# Side-chain swaps in a minibinder against UPF0235 protein Desac_0267

The surface that the binder covers on its target, the bacterial UPF0235 protein Desac_0267, is a patch of β-strands and adjoining loops. Leucine, proline, phenylalanine and valine side chains make parts of it hydrophobic, while arginines, a lysine and several acidic residues supply charge.

Target sequence: MEWLLPTRTGYFLRIHVVPGAASNQIMGPHGDRLKIRIAAAPEKGAANKELLNYLAKCLGLPKNRLHLKSGAQDRVKVVEVVGLAPEVQERLQALWPSVSS

The binder is a helical minibinder of 93 residues.

Starting sequence: SEERRRLVRKKMQEAFSEMTRMVLLAQELAAKGKKEEAEEIMDRHPEEEFLRKVEDAAERYRKGEMSTEEAVKVFEDLKKDVQKGIEELKKLQ

Here is the predicted structure of the unmutated complex.
């Protein structure tokens, strides 16, 4: 899966954000990214904050473990999740379960 | 064409798989008491630089600024660089 990359210190998430949605929702893989609908105005600061809040909630992590690494002014974003742990990796994979043969 | 896009995604996936493999090997070596040695090798093949190059190529390809052949070359070169890092790490095993 090209939307999740482990690092020495955590993980990178490659995301495509759709702002202005009625609710926050992970839509699944879209090309090489994870597509996420965000319930925030298209203004990029609002969508960025809501994206990080939503992901933190989904992962059960404090907000200070998530950082916007790139794409502050773009719908194509990279989010860093700080801290390697088997339970964090499991939760990341559960955002969109991938069944590979 | 869809076939050409699938080829580019396949080559990107191969490069990602190798980077994942390299990171996991470095973590294994760190757990065996070779953290400093593994980090020196990883600093020559850093995850953030790999991701930046992937991001740039993927976007330029999507925008039509890079041909299929050029994109495949970028991901193959990234894969080869990562494989060199894996070979360096294996010497520490």
């Amino acid at each position: 899966m090209e939307w999740l990359l482990p690092t020495r210190t955590g993980y990178f998430l490659r995301i495509h954000v759709v702002p202005g949605a009625a609710s926050n929702q992970i839509m699944g893989p879209h090309g090489d990214r994870l597509k996420i609908r965000i319930a925030a105005a298209p203004e990029k600061g609002a969508a960025n904050k809501e994206l990080l809040n939503y992901l933190a909630k989904c992962l059960g992590l404090p907000k200070n473990r998530l950082h916007l690494k790139s794409g502050a002014q773009d719908r194509v974003k990279v989010v860093e999740v700080v801290g390697l742990a088997p339970e964090v990796q499991e939760r990341l994979q559960a955002l969109w379960p991938s069944v590979s043969s | 064409s869809e076939e050409r896009r699938r080829l580019v995604r396949k080559k990107m996936q191969e490069a990602f798989s190798e980077m994942t493999r390299m990171v996991l090997l470095a973590q294994e070596l760190a757990a065996k008491g070779k953290k400093e040695e593994a980090e020196e090798i990883m600093d020559r093949h850093p995850e953030e630089e790999f991701l930046r190059k992937v991001e740039d190529a993927a976007e330029r390809y999507r925008k039509g600024e890079m041909s299929t052949e050029e994109a495949v070359k970028v991901f193959e070169d990234l894969k080869k660089d990562v494989q060199k890092g894996i070979e360096e790490l294996k010497k520490l095993q």

Nothing here is measured in a lab: the structures are predicted, and each effect is judged by computation.

In the starting model, the binder's first helix lies along the target's N-terminal stretch, from Glu2 to Thr7. Its second helix meets target Arg8, and its third runs from that same loop across the strands bearing target Phe12, Arg14, Arg33, Lys69 and Val78. Each mutant is made from the best design so far and compared with it, and every swap is in the binder.

1. Glu47Lys is predicted to be strongly unfavorable for binding. On the third helix, Glu47 rests against target Thr7 and Arg8, forming a hydrogen bond with the arginine's backbone and a salt bridge with its side chain. With lysine, the binder cannot be placed reliably, so there are no new contacts to read. A positive charge facing an arginine plausibly turns attraction into repulsion. The starting design stays.

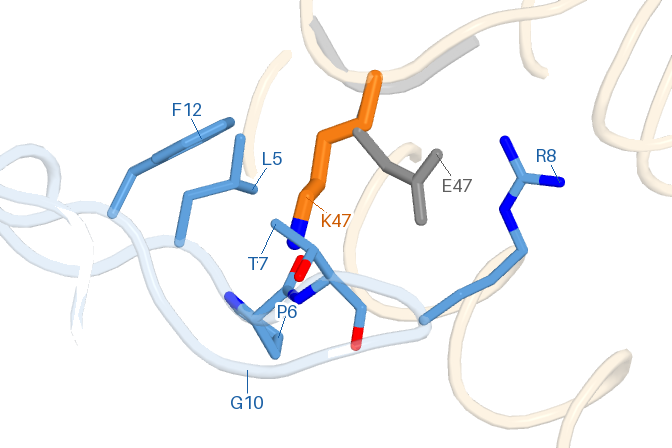
Glu47Lys, laid onto the earlier design's pose near target Thr7, Arg8 and Phe12, with the old side chain gray, the new one orange and target residues blue. Each close-up shows one of several predicted models, with close polar atoms joined by dashes; the text goes by what most predictions agree on, which may be fewer bonds.

2. Introducing Glu39Asp into the binder raises its predicted affinity for the target. Glu39, on the second helix, only grazes target Arg8, whereas aspartate forms a salt bridge with it. Aspartate carries the same charge on a side chain one carbon shorter, which may hold the carboxylate more steadily beside the arginine. The swap is carried forward, and this mutant becomes the best design so far.

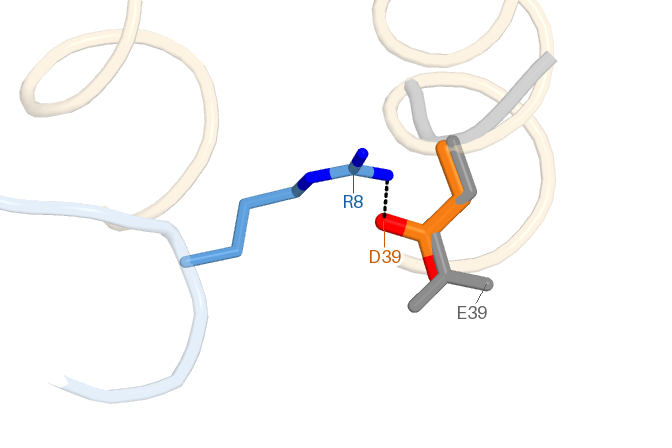
Glu39Asp beside target Arg8.

3. Met12Trp/Gln13Pro/Met42Asp is likely a major setback. On the first helix, Trp12 keeps methionine's contact with target Asp32 but not with Glu2, and Pro13 touches target Glu2 without glutamine's hydrogen bond. On the second helix, Asp42 still lies against target Arg8, but binder Glu47 stops packing against that arginine. Proline lacks the backbone NH that a helix uses for hydrogen bonding, which makes it a reasonable suspect, although the three effects cannot be separated. None is kept.

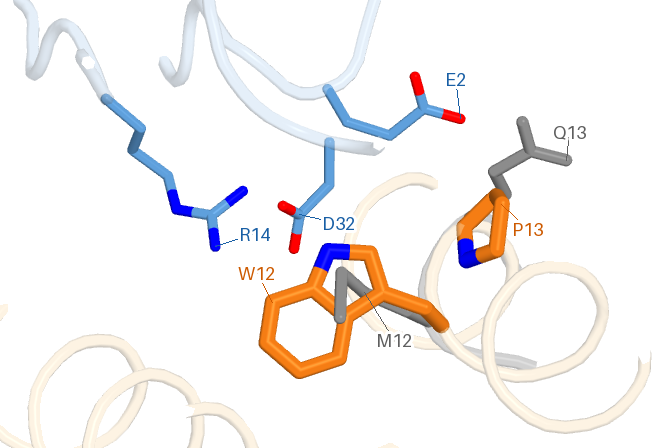
Met12Trp and Gln13Pro with target Glu2, Arg14 and Asp32.

4. Gln13Asn/Gln27Arg/Asp39Glu is computed to be unfavorable for binding. The shorter Asn13 loses the hydrogen bond to target Glu2. Binder Met12 and Phe16 also leave that residue, and Met12 leaves target Asp32. Further along the first helix, Arg27 keeps glutamine's hydrogen bond to the target Thr7 backbone and reaches target Gly10 and Leu84. Glu39 does form a salt bridge with target Arg8 here, so that bridge is not unique to aspartate. The losses around target Glu2 may outweigh the gains, and the mutant is set aside.

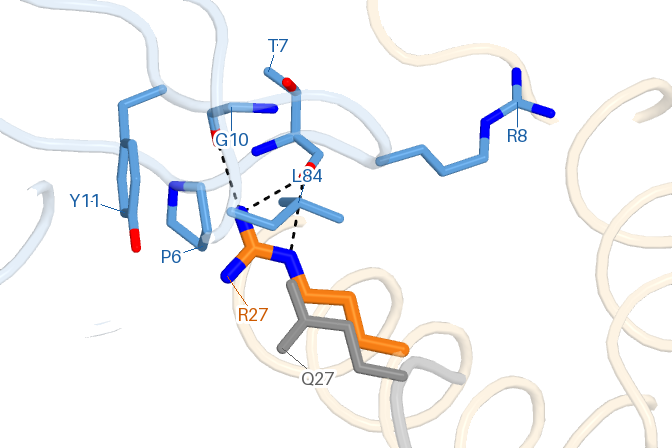
Gln27Arg with target Thr7, Gly10 and Leu84.

5. Introducing Glu47Asp sharply lowers the binder's predicted affinity. Aspartate still touches target Thr7 and bonds to the backbone of target Arg8, but it loses both the salt bridge and the packing with that arginine. Binder Gln27 also loses its hydrogen bond to target Thr7. The shortening that helps at position 39 is costly here, suggesting that position 47 needs reach as well as charge. Glu47 stays.

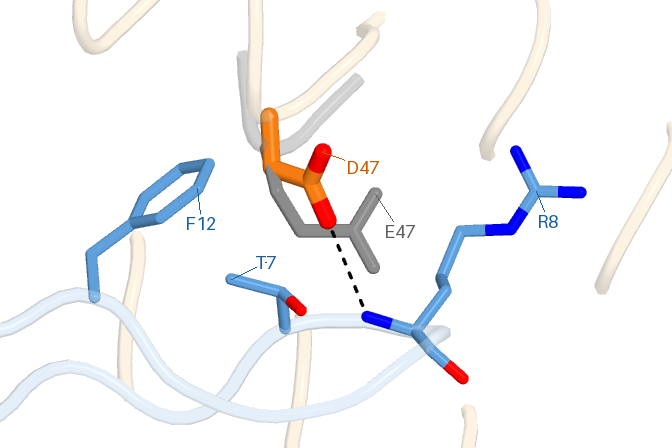
Glu47Asp with target Thr7, Arg8 and Phe12.

6. Glu55Asp is likely a wash. On the third helix, Glu55 pairs with target Arg14 and Arg33 and leans on target Val78. Aspartate keeps both salt bridges but gives up the valine, while binder Met12 parts from target Glu2 and binder Phe50 from target Leu5. Charge pairing seems to matter more than length at this position. With no gain, the swap is not kept.

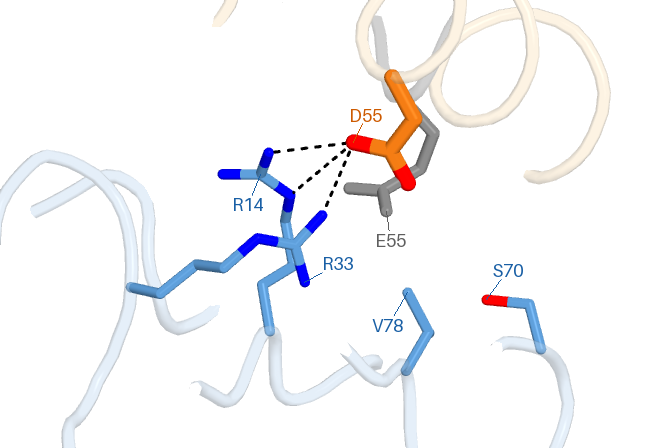
Glu55Asp with target Arg14, Arg33 and Val78.

7. Phe16Ile/Phe50Ile/Val54Phe is modelled as unfavorable for binding. The ring of binder Phe16 spans target Glu2, Leu5 and Arg14, while isoleucine reaches only Leu5. On the third helix, Ile50 loses phenylalanine's contact with that leucine, and Phe54 merely brushes target Arg14, as valine does. Binder Leu51 trades target Arg14 for Leu5. The added ring apparently fails to replace the packing of the two removed, and all three swaps are dropped.

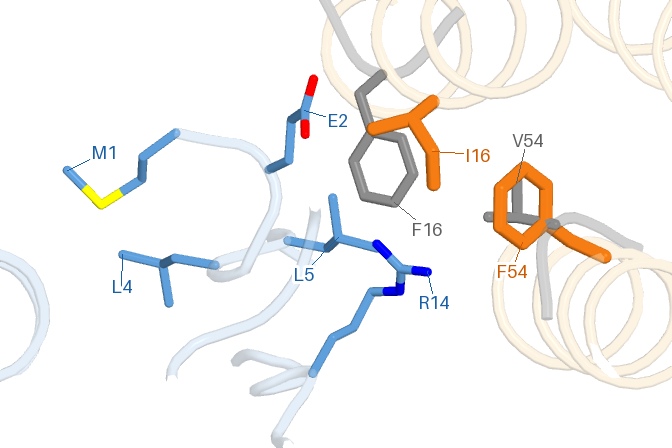
Phe16Ile and Val54Phe with target Glu2, Leu5 and Arg14.

8. Introducing Gln27Arg alone leaves predicted affinity about the same. Arginine retains the hydrogen bond to the target Thr7 backbone, adds one to the target Gly10 backbone and lies against target Leu84. Meanwhile, binder Met12 and Phe16 lose touch with target Glu2, so gains and losses may cancel. This suggests that the decline in mutant 4 involves its other swaps. Gln27 stays.

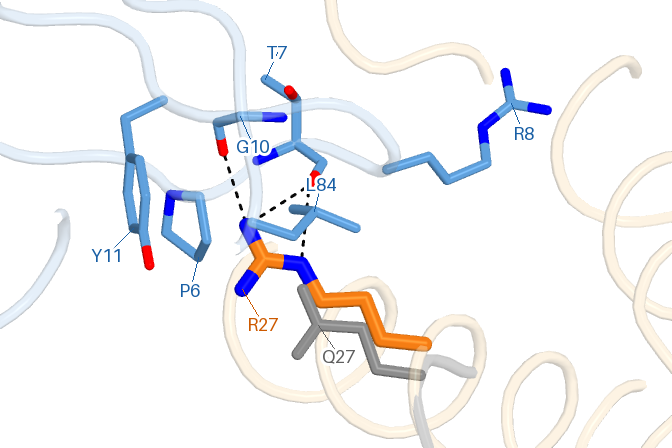
Gln27Arg near target Thr7, Gly10, Tyr11 and Leu84.

9. Glu47Ser is likely a large setback. Serine still touches target Thr7, but the packing, backbone hydrogen bond and salt bridge with target Arg8 all disappear. A positive, a shorter acidic and a small neutral side chain have now each fared much worse than glutamate, supporting the inference that this loop needs its length and charge together. The swap is discarded.

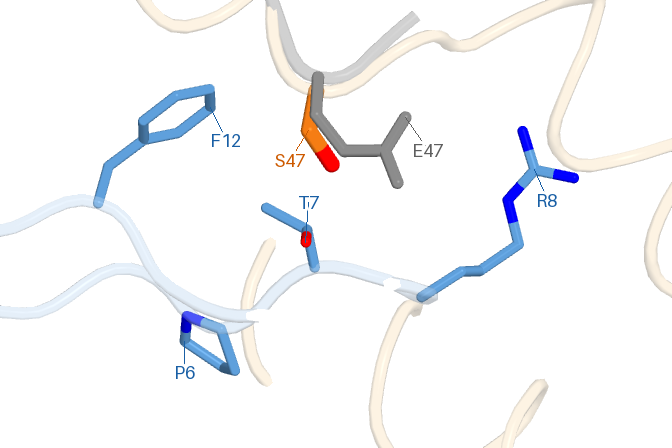
Glu47Ser with target Pro6, Thr7, Arg8 and Phe12.

10. Glu55Trp is predicted to be highly unfavorable for binding. Tryptophan lies against target Arg14 and Val78 but cannot make glutamate's salt bridges to target Arg14 and Arg33. Binder Leu51 also shifts its contact from target Arg14 to Leu5. Aromatic rings can stack well on arginine, yet here that seems a poor exchange for a negative charge between two positive ones. Glu55 stays.

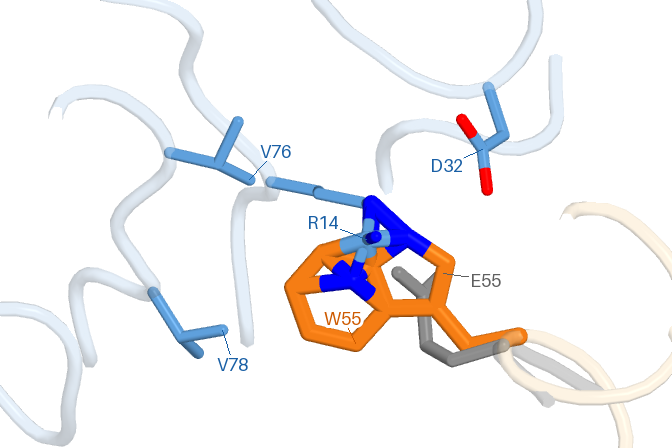
Glu55Trp with target Arg14, Asp32, Val76 and Val78, with the old binder laid onto the new pose.

11. Introducing Phe16Tyr into the binder lowers its expected affinity. Tyrosine keeps the contacts with target Leu5 and Arg14 and adds a hydrogen bond to the arginine, but loses target Glu2. Binder Met12, Phe50 and Leu51 each lose a packing contact, and binder Arg62 settles on target Val76, near the like charge of target Arg33. Making room for the hydroxyl may disturb the surrounding fit by more than a hydrogen bond repays. Phe16 stays.

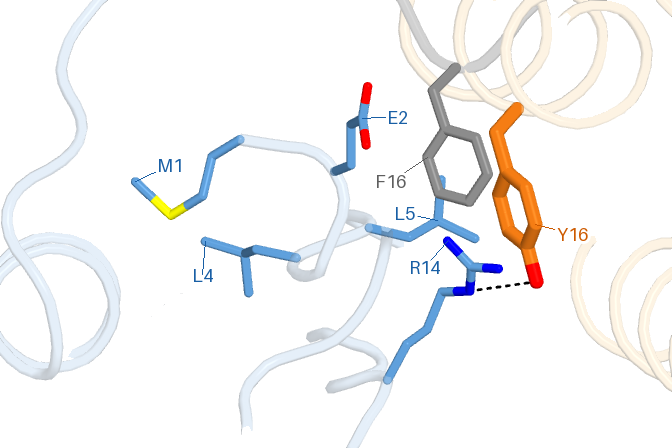
Phe16Tyr with target Glu2, Leu5 and Arg14.

12. Glu55Phe is likely a severe setback. No dependable arrangement of the complex emerges, so the ring's contacts are unknown. The swap removes the carboxylate that pairs with target Arg14 and Arg33. Since aspartate is tolerated and both aromatics are costly, lost charge is the simplest explanation, though added bulk may contribute. The mutant is dropped.

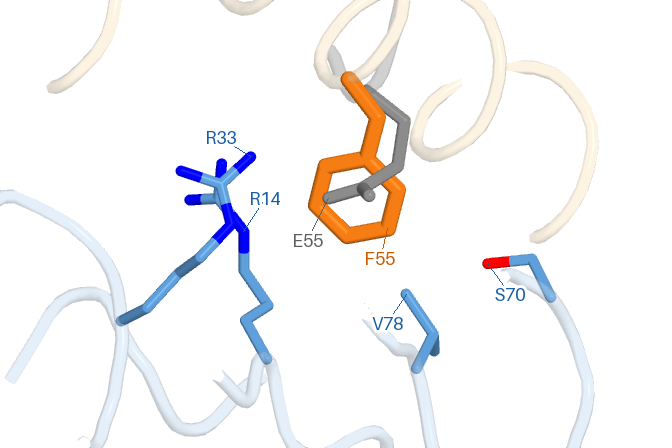
Glu55Phe with target Arg14, Arg33 and Val78.

13. Glu48Asn/Leu51Ile/Glu55Trp is computed to be very unfavorable for binding. All three positions lie on the third helix. Asn48 gives up a salt bridge with target Lys69 and touches target Phe12 instead. Ile51 keeps target Phe12 and gains Leu5, but loses Arg14 and Val78. Trp55 bonds to the target Glu2 backbone and contacts target Arg14, Asp32 and Val78, with neither of glutamate's salt bridges. Glu55Trp is very costly alone, so this result says little about its companions. None is carried forward.

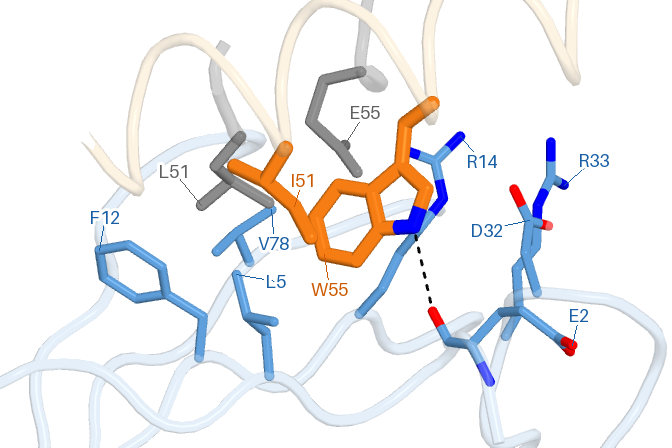
Glu55Trp and Leu51Ile with target Leu5, Phe12, Arg14, Arg33 and Val78.

14. Introducing Gln13Arg/Phe16Arg/Glu48Asp greatly lowers modelled affinity. Arg13 gains a salt bridge with target Glu2. Arg16 bonds to that residue's backbone and still touches target Leu5, but it puts a positive charge beside target Arg14, where phenylalanine offers a neutral ring. Asp48 loses the bridge to target Lys69, and binder Met12 and Met19 lose their packing on the target. Repulsion, poorer packing and the missing bridge could all contribute, and the mutant is set aside.

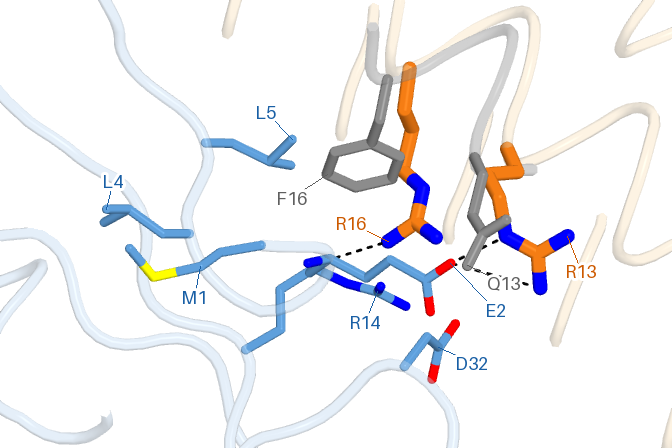
Phe16Arg and Gln13Arg with target Glu2, Leu5, Arg14 and Asp32.

15. Met42Val/Glu47Leu/Leu51Ala is likely a major step backward. The binder's placement becomes too uncertain to assign contacts. Before the swaps, Met42 and Glu47 both engage target Arg8, while Leu51 covers target Phe12, Arg14 and Val78. Losing Glu47 could be enough, judging by the single swaps there, but shrinking two hydrophobic side chains may add to the damage. The best design so far is unchanged.

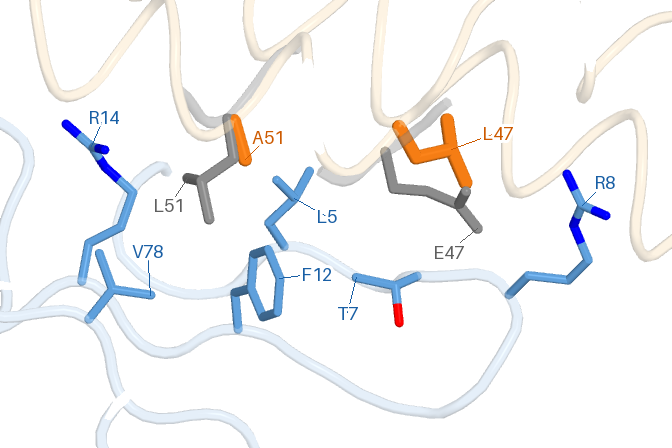
Glu47Leu and Leu51Ala with target Thr7, Arg8, Phe12, Arg14 and Val78.

16. Arg44Gln/Ala58Ile/Arg62Lys is predicted to be favorable for binding. Position 44, on the second helix, has no consistent contact with the target before or after. On the third helix, Ile58 only skims target Arg14 and Asp32, as alanine does. The clearest change is at position 62, where arginine has no stable partner but lysine forms a salt bridge with target Asp32, albeit near the positive target Arg33. That bridge may explain the gain, but no swap is tested alone. All three join Glu39Asp in the best design so far.

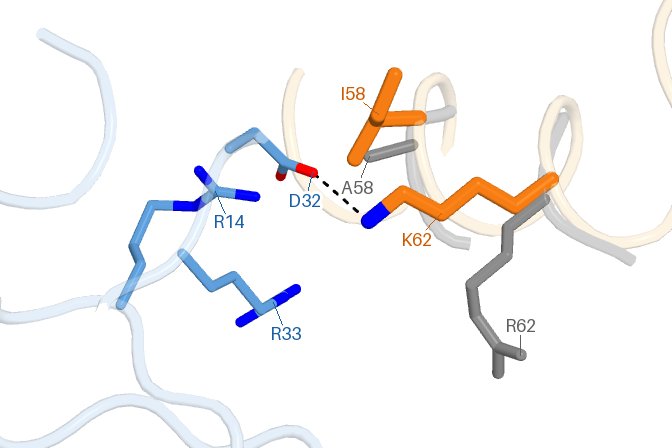
Ala58Ile and Arg62Lys with target Arg14, Asp32 and Arg33.

17. Introducing Leu24Tyr keeps the binder's expected affinity roughly level. Leu24, on the first helix, makes no lasting contact with the target, whereas tyrosine reaches target Pro6. Aromatic rings often sit well against proline, but binder Thr20 and Val23 already contact this one, perhaps leaving little to gain. The swap is not kept.

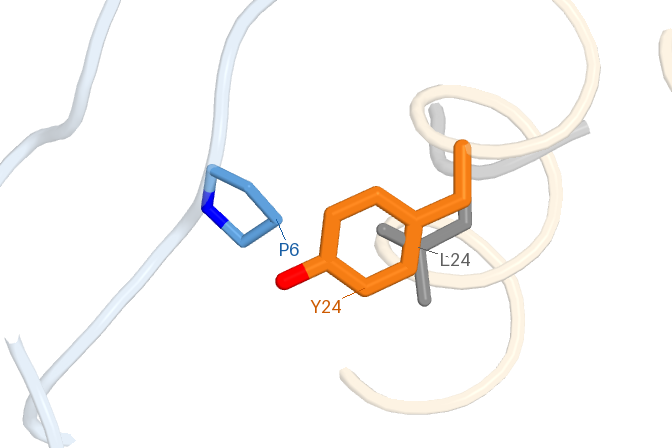
Leu24Tyr beside target Pro6.

18. Met12Leu likely makes little difference. Leucine rests against target Glu2 and Asp32 just as methionine does, so a hydrophobic side chain of similar size appears sufficient. Elsewhere, target Arg33 loses both a salt bridge with binder Glu59 and a repulsive approach from binder Lys62, changes that may offset each other. Met12 stays.

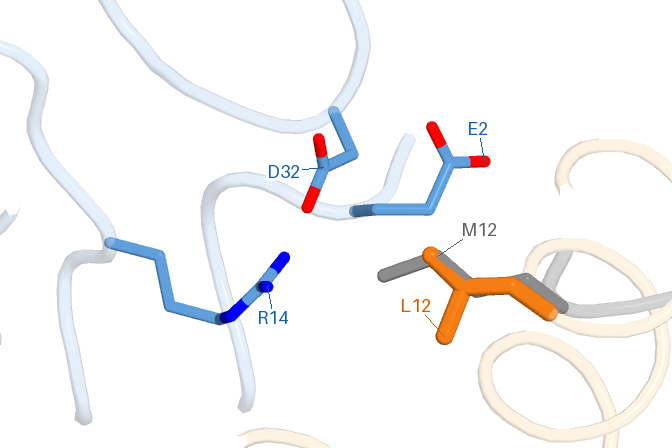
Met12Leu with target Glu2, Arg14 and Asp32.

19. Leu24Tyr/Gln27Arg/Ile41Val is modelled as neutral for binding. Tyr24 meets target Pro6 and forms a hydrogen bond with target Gln89. Arg27 keeps the bond to target Thr7, adds bonds to target Gly10 and Tyr11, and touches target Leu84. Position 41, on the second helix, has no regular target partner either way. The contacts do not explain why these additions bring no gain, although Leu24Tyr and Gln27Arg are also neutral singly. The swaps are left out.

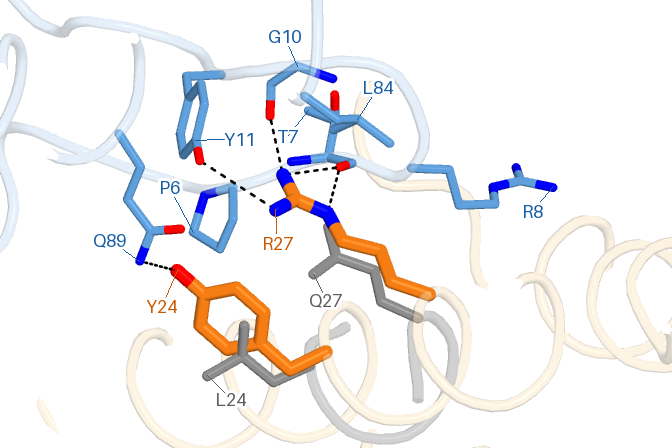
Gln27Arg and Leu24Tyr with target Pro6, Thr7, Gly10, Tyr11, Leu84 and Gln89.

The best design overall is mutant 16, which carries Glu39Asp/Arg44Gln/Ala58Ile/Arg62Lys. It is predicted to bind far better than the starting design, and its interface is modelled with confidence.

Final sequence: SEERRRLVRKKMQEAFSEMTRMVLLAQELAAKGKKEEADEIMDQHPEEEFLRKVEDAIERYKKGEMSTEEAVKVFEDLKKDVQKGIEELKKLQ

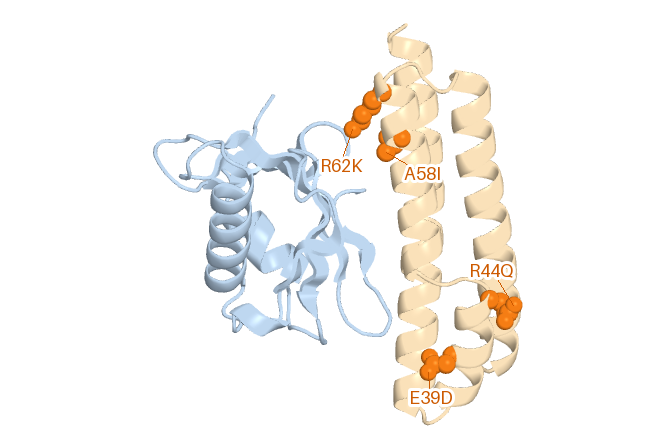
The whole final complex, with the target pale blue, the binder pale orange and the side chains that differ from the start as orange spheres.

Against this target, the predictions above all favor acidic side chains placed at its arginines. Target Arg8 is best served by glutamate at binder position 47, supported by Asp39, Met42 and Asp43 on the second helix. Even aspartate is a poor substitute at 47. Target Arg14 and Arg33 call for an acid at binder position 55, where either length works and the aromatic rings tried are very costly.

Between these charged sites, the predictions favor hydrophobic packing over target Leu5, Pro6 and Phe12, supplied by binder Phe16, Met19, Val23, Phe50 and Leu51. The evidence is most direct at position 16, where phenylalanine does better than tyrosine. At the edges, binder Glu48 pairs with target Lys69 and binder Lys62 with target Asp32, though both are tested only in combinations, and Lys62 is best kept together with Gln44 and Ile58.

Binder positions 12, 24 and 27 accept leucine, tyrosine and arginine respectively, without predicted benefit. Proline within the first helix and arginine at position 16 appear only in much poorer combined mutants and are prudent to avoid. Overall, the predictions favor preserving the salt bridges at binder positions 47 and 55 and the packing around Phe16 over trading any of them for new contacts.